# Nanobody mutations against ferrous iron transport protein A

The target was ferrous iron transport protein A from the Bacteroidota/Chlorobiota group.

Target sequence: MTIPLQMAQTGRMYKVVTVSGTDVQAQRIRELGVVLGAELIVLRRHPFGGPLEIQLATRKIGIRLGSVHVVVEPVAENPEPLQGSVH

Starting nanobody, numbered sequentially along the chain: QVQLQESGGGLVEAGGSLRLSCLGSGLFSRIYLSGWFRQAPGKEREFVASINAADGSTNYADSVKGRFTISRDNAKNTVYLQMSSLKPEDTAVYYCAGNDFSDRLVWGQGTQVTVSS

Structure prediction before any mutation:
């Protein structure tokens, strides 16, 4: 199952399968480590339009995807529960 | 602001079909990623399907692949979920969702789908 990152469930581990786009924002997202095969957890979405907060390895980062298309797939098993669980 | 309104839910027998509609109002052209989620009683809301307006790409939950089809009609500001080969396990409230340029999900109010055995 693949899902757009913006629609991924919070607290669950995913692996990146696509990062589309060649513009500056797509390049910045890739430079932050959101690249094919990277594993991440969505920590939080801001309810009033803020960056998507994610856990990448040991780092927590905020990213704005805009029109950049990031598709992920669930990593099987049990992602660790995290604080902040609602959209 | 964009508002989303679902319709087309109802009671259907197993093996049957339904088409859900999600009508967008306001700045619907700013919704570039649309999708459907569902929530069964006592369960977490789960992803069903998505469609990207920019390239038309779609994604489906494994449990619905081959049975459900998402589509978008930009002229009508409407996203559809065609559901076929329905099973009792598909019983849920179905929610339309859209993601605008600010990365915020906008949600509809939901429409009940009940599949009888």
């Amino acid at each position: 199952m693949t899902i757009p990152l913006q629609m991924a469930q919070t607290g669950r581990m995913y692996k990146v399968v696509t990062v589309s786009g060649t513009d500056v924002q797509a390049q910045r997202i890739r430079e932050l480590g959101v690249v094919l095969g990277a594993e991440l957890i969505v920590l939080r979405r801001h309810p009033f339009g803020g960056p998507l907060e994610i856990q990448l390895a040991t780092r927590k980062i905020g990213i704005r995807l805009g029109s950049v298309h990031v598709v992920v797939e669930p990593v099987a098993e049990n992602p660790e529960p995290l604080q902040g669980s609602v959209h | 602001q964009v508002q989303l309104q679902e319709s087309g839910g109802g009671l259907v027998e197993a093996g049957g079909s339904l088409r859900l509609s999600c009508l967008g109002s306001g700045l619907f052209s700013r919704i570039y990623l649309s999708g459907w989620f569902r929530q069964a009683p006592g369960k977490e809301r789960e992803f069903v399907a998505s469609i990207n307006a920019a390239d038309g790409s779609t994604n489906y939950a494994d449990s619905v692949k081959g049975r459900f089809t998402i589509s978008r009609d930009n002229a009508k500001n409407t996203v559809y979920l065609q559901m076929s080969s329905l099973k009792p396990e598909d019983t849920a409230v179905y929610y339309c969702a859209g993601n605008d340029f600010s990365d915020r999900l906008v949600w509809g109010q939901g429409t009940q789908v009940t599949v009888s055995s």

Every structure and binding verdict here comes from computation, not from experimental measurement.

## Side chains in CDR1 and CDR3

Step 1 made p.Ser34Leu in the binder's CDR1, and the modelled interaction got weaker. A small hydroxyl side chain became a larger, greasy one. Neither the starting design nor this variant could be placed reliably on the target, so no contact explained the loss.

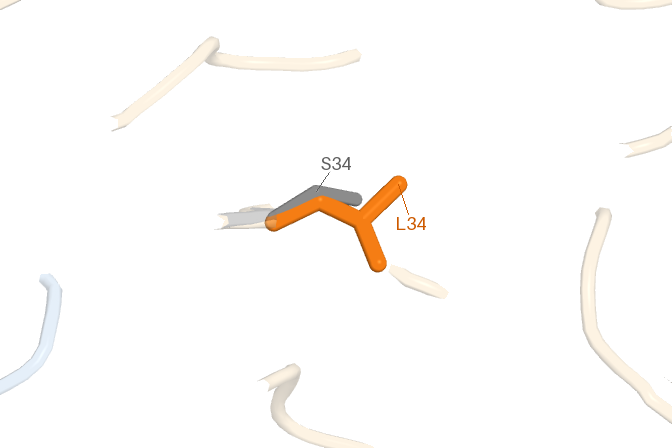
Close-up of p.Ser34Leu, with no target residue near enough to draw; close-ups show old side chains in gray, new ones in orange and target residues in blue. These views use one predicted model apiece and draw its polar contacts as dashes; some don't hold up in repeat predictions, and the text doesn't count them.

In step 2, p.Asp103Phe/p.Arg104Trp was predicted to be deleterious. Two opposite charges in CDR3 gave way to large aromatic rings. Such rings can bury a lot of surface, but they brought no dependable binding mode here.

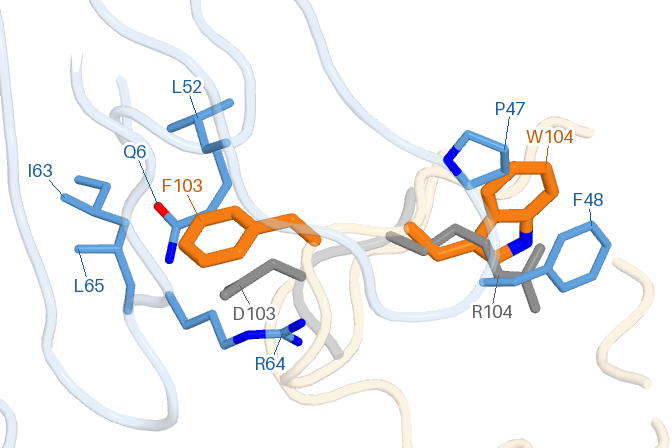
Close-up of p.Asp103Phe/p.Arg104Trp with target residues including Phe48, Leu52, Arg64 and Leu65.

With p.Gly35Asn in step 3, the nanobody was less likely to bind, by the model. Glycine fits where there is no room for a side chain, so an amide at this end of CDR1 may have caused crowding. That was only an inference, since the docking stayed uncertain.

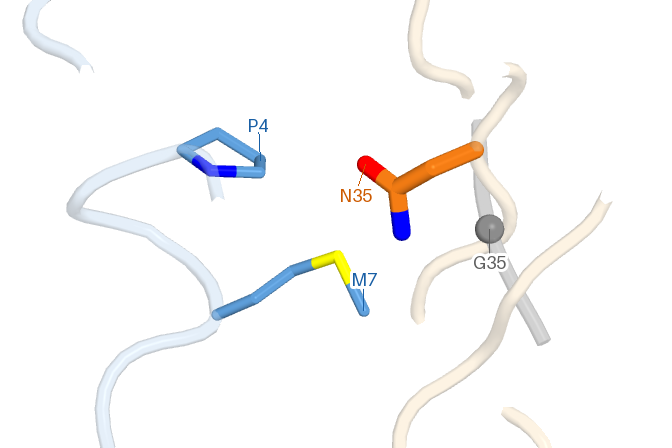
Close-up of p.Gly35Asn with target Pro4 and Met7.

## Combinations across the binding loops

Step 4, p.Asp55Ile/p.Ala97Met/p.Asp103Thr, was inferior to the starting design by the score. It removed an acidic group from each of CDR2 and CDR3 and lengthened a small side chain at the base of CDR3. No trustworthy interface emerged to show which change mattered.

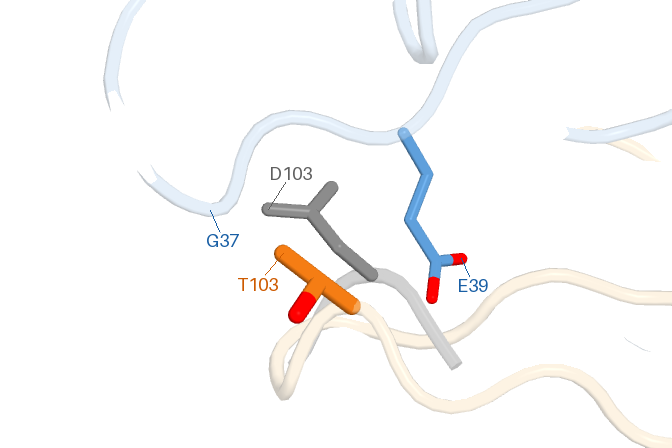
Close-up of p.Asp103Thr with target Gly37 and Glu39.

The modelled interaction also weakened in step 5, with p.Phe101Ile/p.Leu105Val. Both CDR3 positions stayed hydrophobic but became smaller and branched next to the backbone. Lost packing surface was a possible cause, though there were no reliable contacts to check.

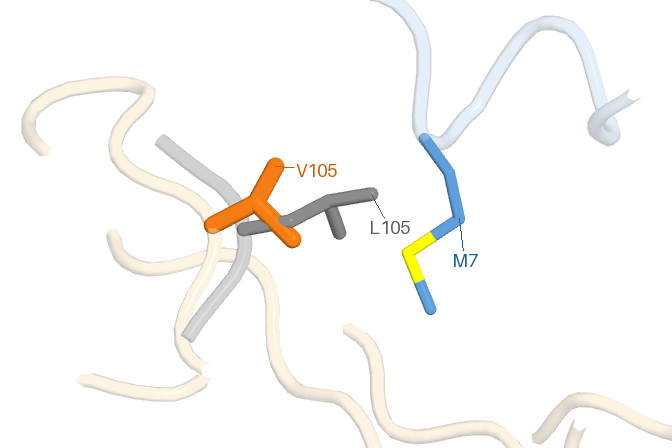
Close-up of p.Leu105Val with target Met7.

Step 6 introduced p.Asn52Leu/p.Ser57Asp/p.Arg104Asn, which the model judged deleterious. CDR2 traded an amide for a hydrocarbon and gained an acid, while CDR3 lost a positive charge. The binder still had no settled position on the target.

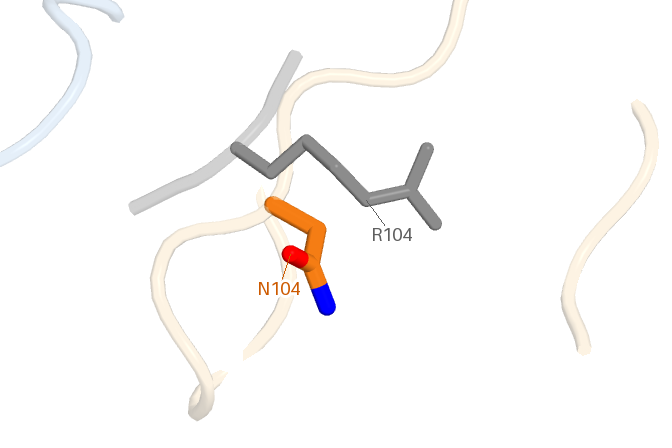
Close-up of p.Arg104Asn, with no target residue close enough to be drawn.

For p.Tyr32Ser/p.Ser102Pro/p.Asp103Thr, step 7, the model made binding less likely. CDR1 lost an aromatic ring, and CDR3 lost a charge and gained a proline, which restricts the backbone and removes its NH donor. With the complex unresolved, these effects could not be separated.

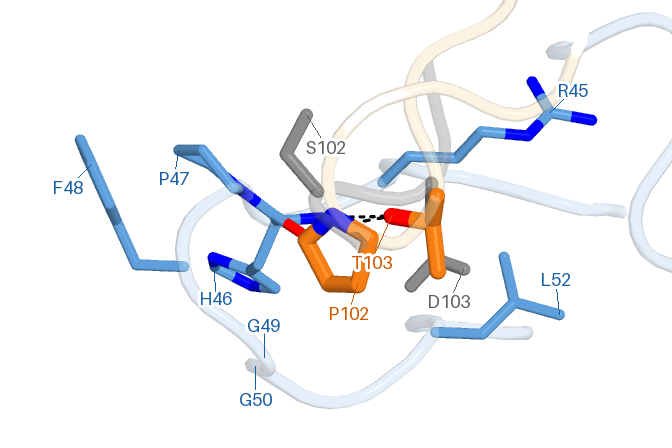
Close-up of p.Ser102Pro/p.Asp103Thr with target Arg45 through Gly50 and Leu52.

In step 8, p.Leu33Val/p.Ser57Asn/p.Asn59Asp came out inferior by the score. These were modest changes: a shorter hydrophobe in CDR1, and a hydroxyl-to-amide and an amide-to-acid swap in CDR2. They left the orientation on the target as doubtful as before.

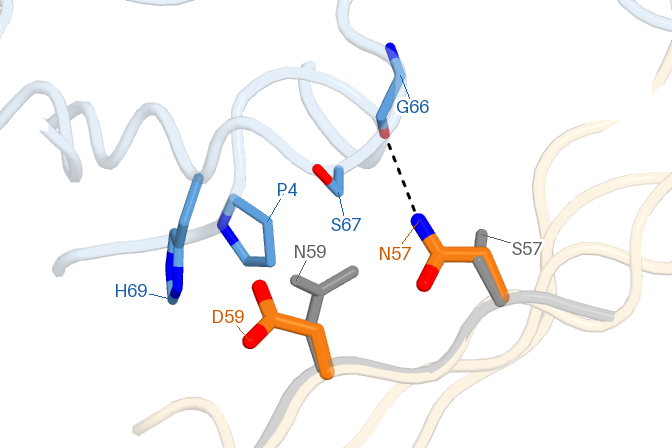
Close-up of p.Ser57Asn/p.Asn59Asp with target Pro4, Gly66, Ser67 and His69.

Step 9 brought p.Asp55Ser/p.Asn99Glu and a weaker modelled interaction. In effect, a negative charge moved from CDR2 to CDR3. The prediction was too uncertain to say whether either site faced a suitable partner.

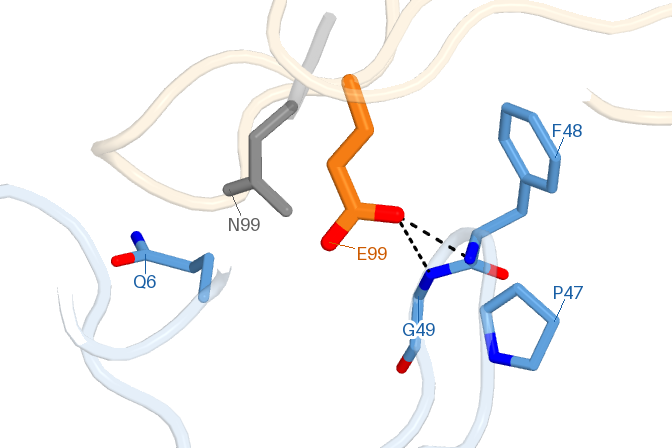
Close-up of p.Asn99Glu with target Gln6, Pro47, Phe48 and Gly49.

The combination in step 10, p.Ser34Thr/p.Asn99Leu/p.Asp103Gly, was predicted to be deleterious. It added a methyl group in CDR1 and stripped two polar groups from CDR3, where glycine could also have loosened the loop. Again, there were no credible contacts to interpret.

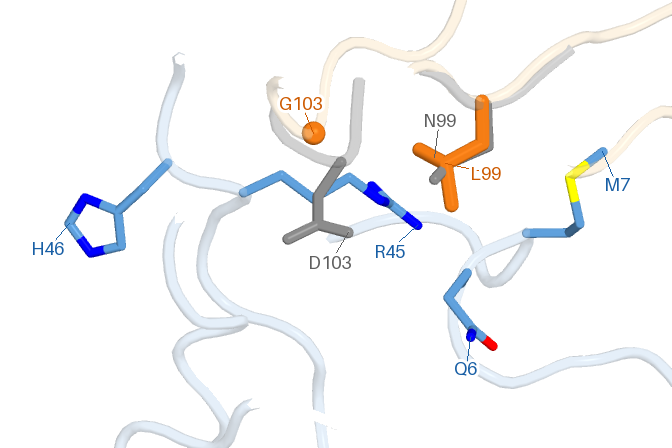
Close-up of p.Asn99Leu/p.Asp103Gly with target Gln6, Met7, Arg45 and His46.

After p.Ser34Glu/p.Ser50Glu in step 11, the nanobody was less likely to bind, by the model. Serines in CDR1 and CDR2 became long, acidic residues. Carboxylates are costly to bury without a partner, but the unreliable docking could not show whether that happened.

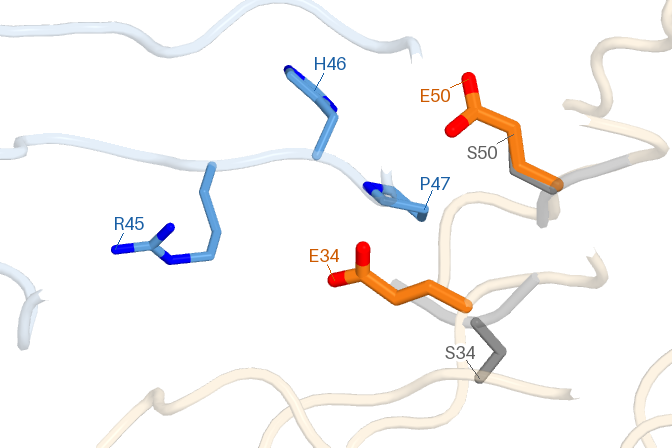
Close-up of p.Ser34Glu/p.Ser50Glu with target Arg45, His46 and Pro47.

Step 12 was p.Leu33Met/p.Ala97Trp, and by the score it was inferior. It put a flexible hydrophobe in CDR1 and a very large ring at the base of CDR3, without yielding a well-defined complex. None of the mutations up to here was kept, so the starting sequence remained the best design so far.

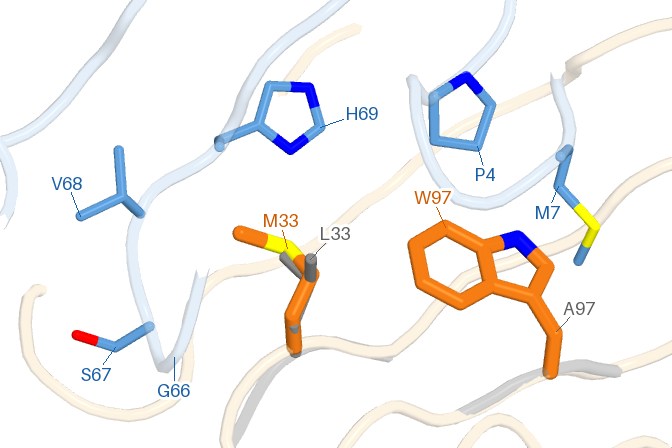
Close-up of p.Leu33Met/p.Ala97Trp with target Pro4, Met7 and Gly66 through His69.

## CDR2 and position 102

Step 13 made p.Ser57Phe alone, and the modelled interface improved. The binder now had a credible placement, with Phe57 in CDR2 just grazing target His69 and Val71. A phenyl ring can lie against an imidazole and a hydrophobic side chain, which may have suited this patch better than the small serine or the polar Asp and Asn tried in earlier combinations. The gain belonged to this one mutation, although such light contact did not fully explain it. Phe57 was carried forward.

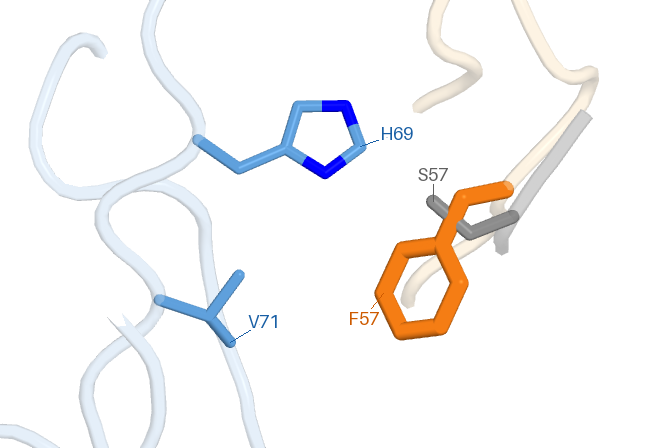
Close-up of p.Ser57Phe with target His69 and Val71.

On that background, step 14 added p.Asn52Arg/p.Asp55Gly/p.Ser102Asn, which was predicted to be beneficial. Binder Asn52 had packed against target His69 and hydrogen-bonded to it, and Arg52 did both as well. Asp55 had only brushed His69, while Gly55 had no persistent target contact. In CDR3, Asn102 kept the hydrogen bond that Ser102 had made with target Gly50, a main-chain pairing that needed no particular side chain.

Elsewhere, binder Asp103 gained packing against target Leu65, and binder Asn59 lost its contact with target Ile3. Since the mutated residues changed their own contacts so little, a small shift in fit may have been responsible. No single mutation could be credited, and all three entered the best design so far.

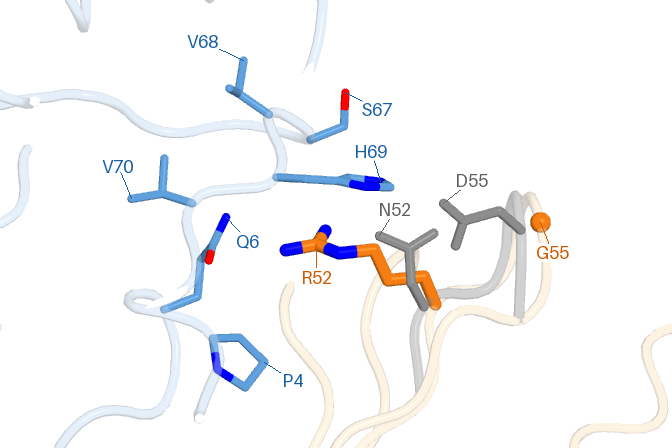
Close-up of p.Asn52Arg/p.Asp55Gly with target residues including Pro4, Gln6 and His69.

## Position 33 and CDR3

Step 15 tried p.Leu33Phe/p.Ala97Leu/p.Asp103Glu, and the modelled interface deteriorated sharply. Beforehand, binder Leu33 had rested against target Pro4, Gln6 and Met7, and Ala97 had lightly touched Met7. Asp103 had packed against target Arg64 and Leu65 while hydrogen-bonding to the backbone of Leu65 and Gly66. Afterwards, the binder could no longer be placed with any certainty.

All three replacements were larger. Phe33 and Leu97 may have crowded the area around target Met7, and the extra methylene of Glu103 may have carried its carboxylate past the backbone donors. Any of these could have caused the drop, and the set was discarded.

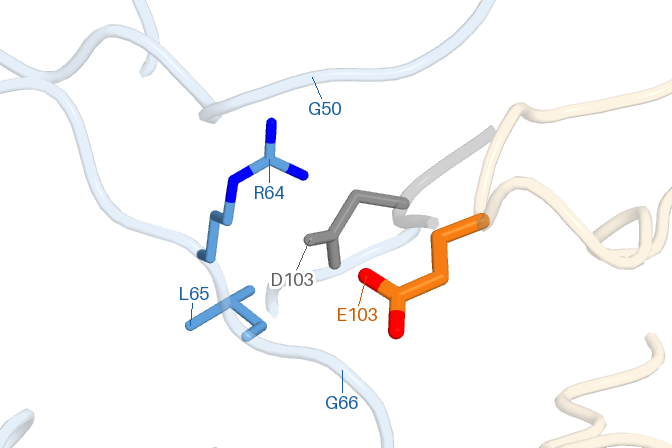
Close-up of p.Asp103Glu with target Gly50, Arg64, Leu65 and Gly66.

Step 16 applied p.Leu33Ile/p.Asn99Ser to the step 14 design, and the modelled interaction got much stronger. Ile33 met the same target residues as Leu33 had: Pro4, Gln6 and Met7. Ser99 packed against target Gln6, as Asn99 had. The new contacts appeared elsewhere, with binder Asn59 regaining target Ile3, Asn102 reaching Gly49 and Asp103 reaching Leu52.

Isoleucine keeps leucine's volume but branches closer to the backbone, and serine is smaller than asparagine. Together they may have let the binder seat more snugly, though neither was tested alone. Both were kept.

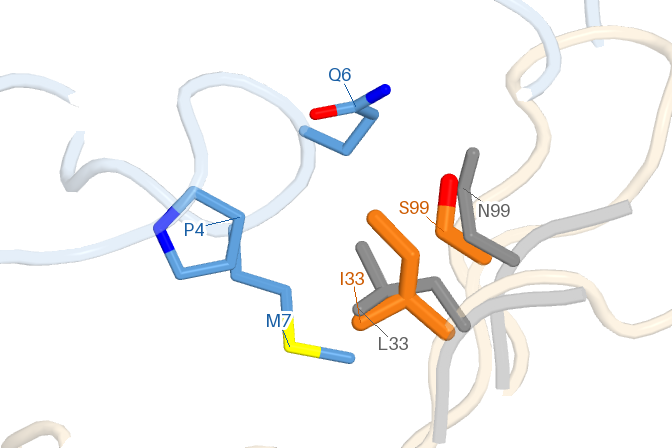
Close-up of p.Leu33Ile/p.Asn99Ser with target Pro4, Gln6 and Met7.

## The whole interface

The best design overall came from step 16 and carried p.Leu33Ile/p.Asn52Arg/p.Asp55Gly/p.Ser57Phe/p.Asn99Ser/p.Ser102Asn. It was far superior to the start by the score, and its interface was predicted with confidence.

Final nanobody: QVQLQESGGGLVEAGGSLRLSCLGSGLFSRIYISGWFRQAPGKEREFVASIRAAGGFTNYADSVKGRFTISRDNAKNTVYLQMSSLKPEDTAVYYCAGSDFNDRLVWGQGTQVTVSS

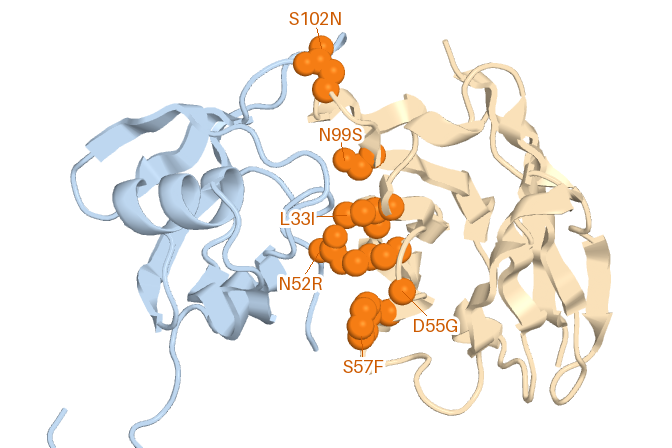
The final complex, with the target in pale blue, the binder in pale orange and side chains that differ from the start as orange spheres.

Against the target's N-terminal stretch, the predictions favored hydrophobic packing edged by polar groups. Binder Ile33 covered Pro4, Gln6 and Met7, with small residues Ser99 on Gln6 and Ser50 on Pro4. Framework Phe47 lay against Met1, Ile3 and Pro4, while Phe37 and CDR3's Leu105 met Met7. Hydrogen bonds ran from binder Glu44 to Gln9, Asn59 to Thr2, and Asp62 to the Met1 backbone.

Along target Arg64 to Gly66, the models favored a short acidic side chain, binder Asp103, able to accept backbone hydrogen bonds. Beside it, Asn102 paired with the Gly50 main chain and hydrogen-bonded to Arg64, and Arg104 packed against Phe48. Binder Tyr32 covered Gly66 and Ser67. At target His69, they favored an aromatic ring at binder position 57, the only gain traced to a single mutation, with Arg52 packing alongside.

The predictions argued against Leu at binder position 34 and Asn at 35, each unfavorable alone. More tentatively, they disfavored replacing Asp103, enlarging Ala97, putting Val, Met or Phe at 33, or putting Glu or Leu at 99, since those changes were seen only in combinations. Overall, they favored closely fitted side chains opposite target Gln6 and Met7, preserved hydrogen bonds to the target's backbone, and an aromatic contact at His69.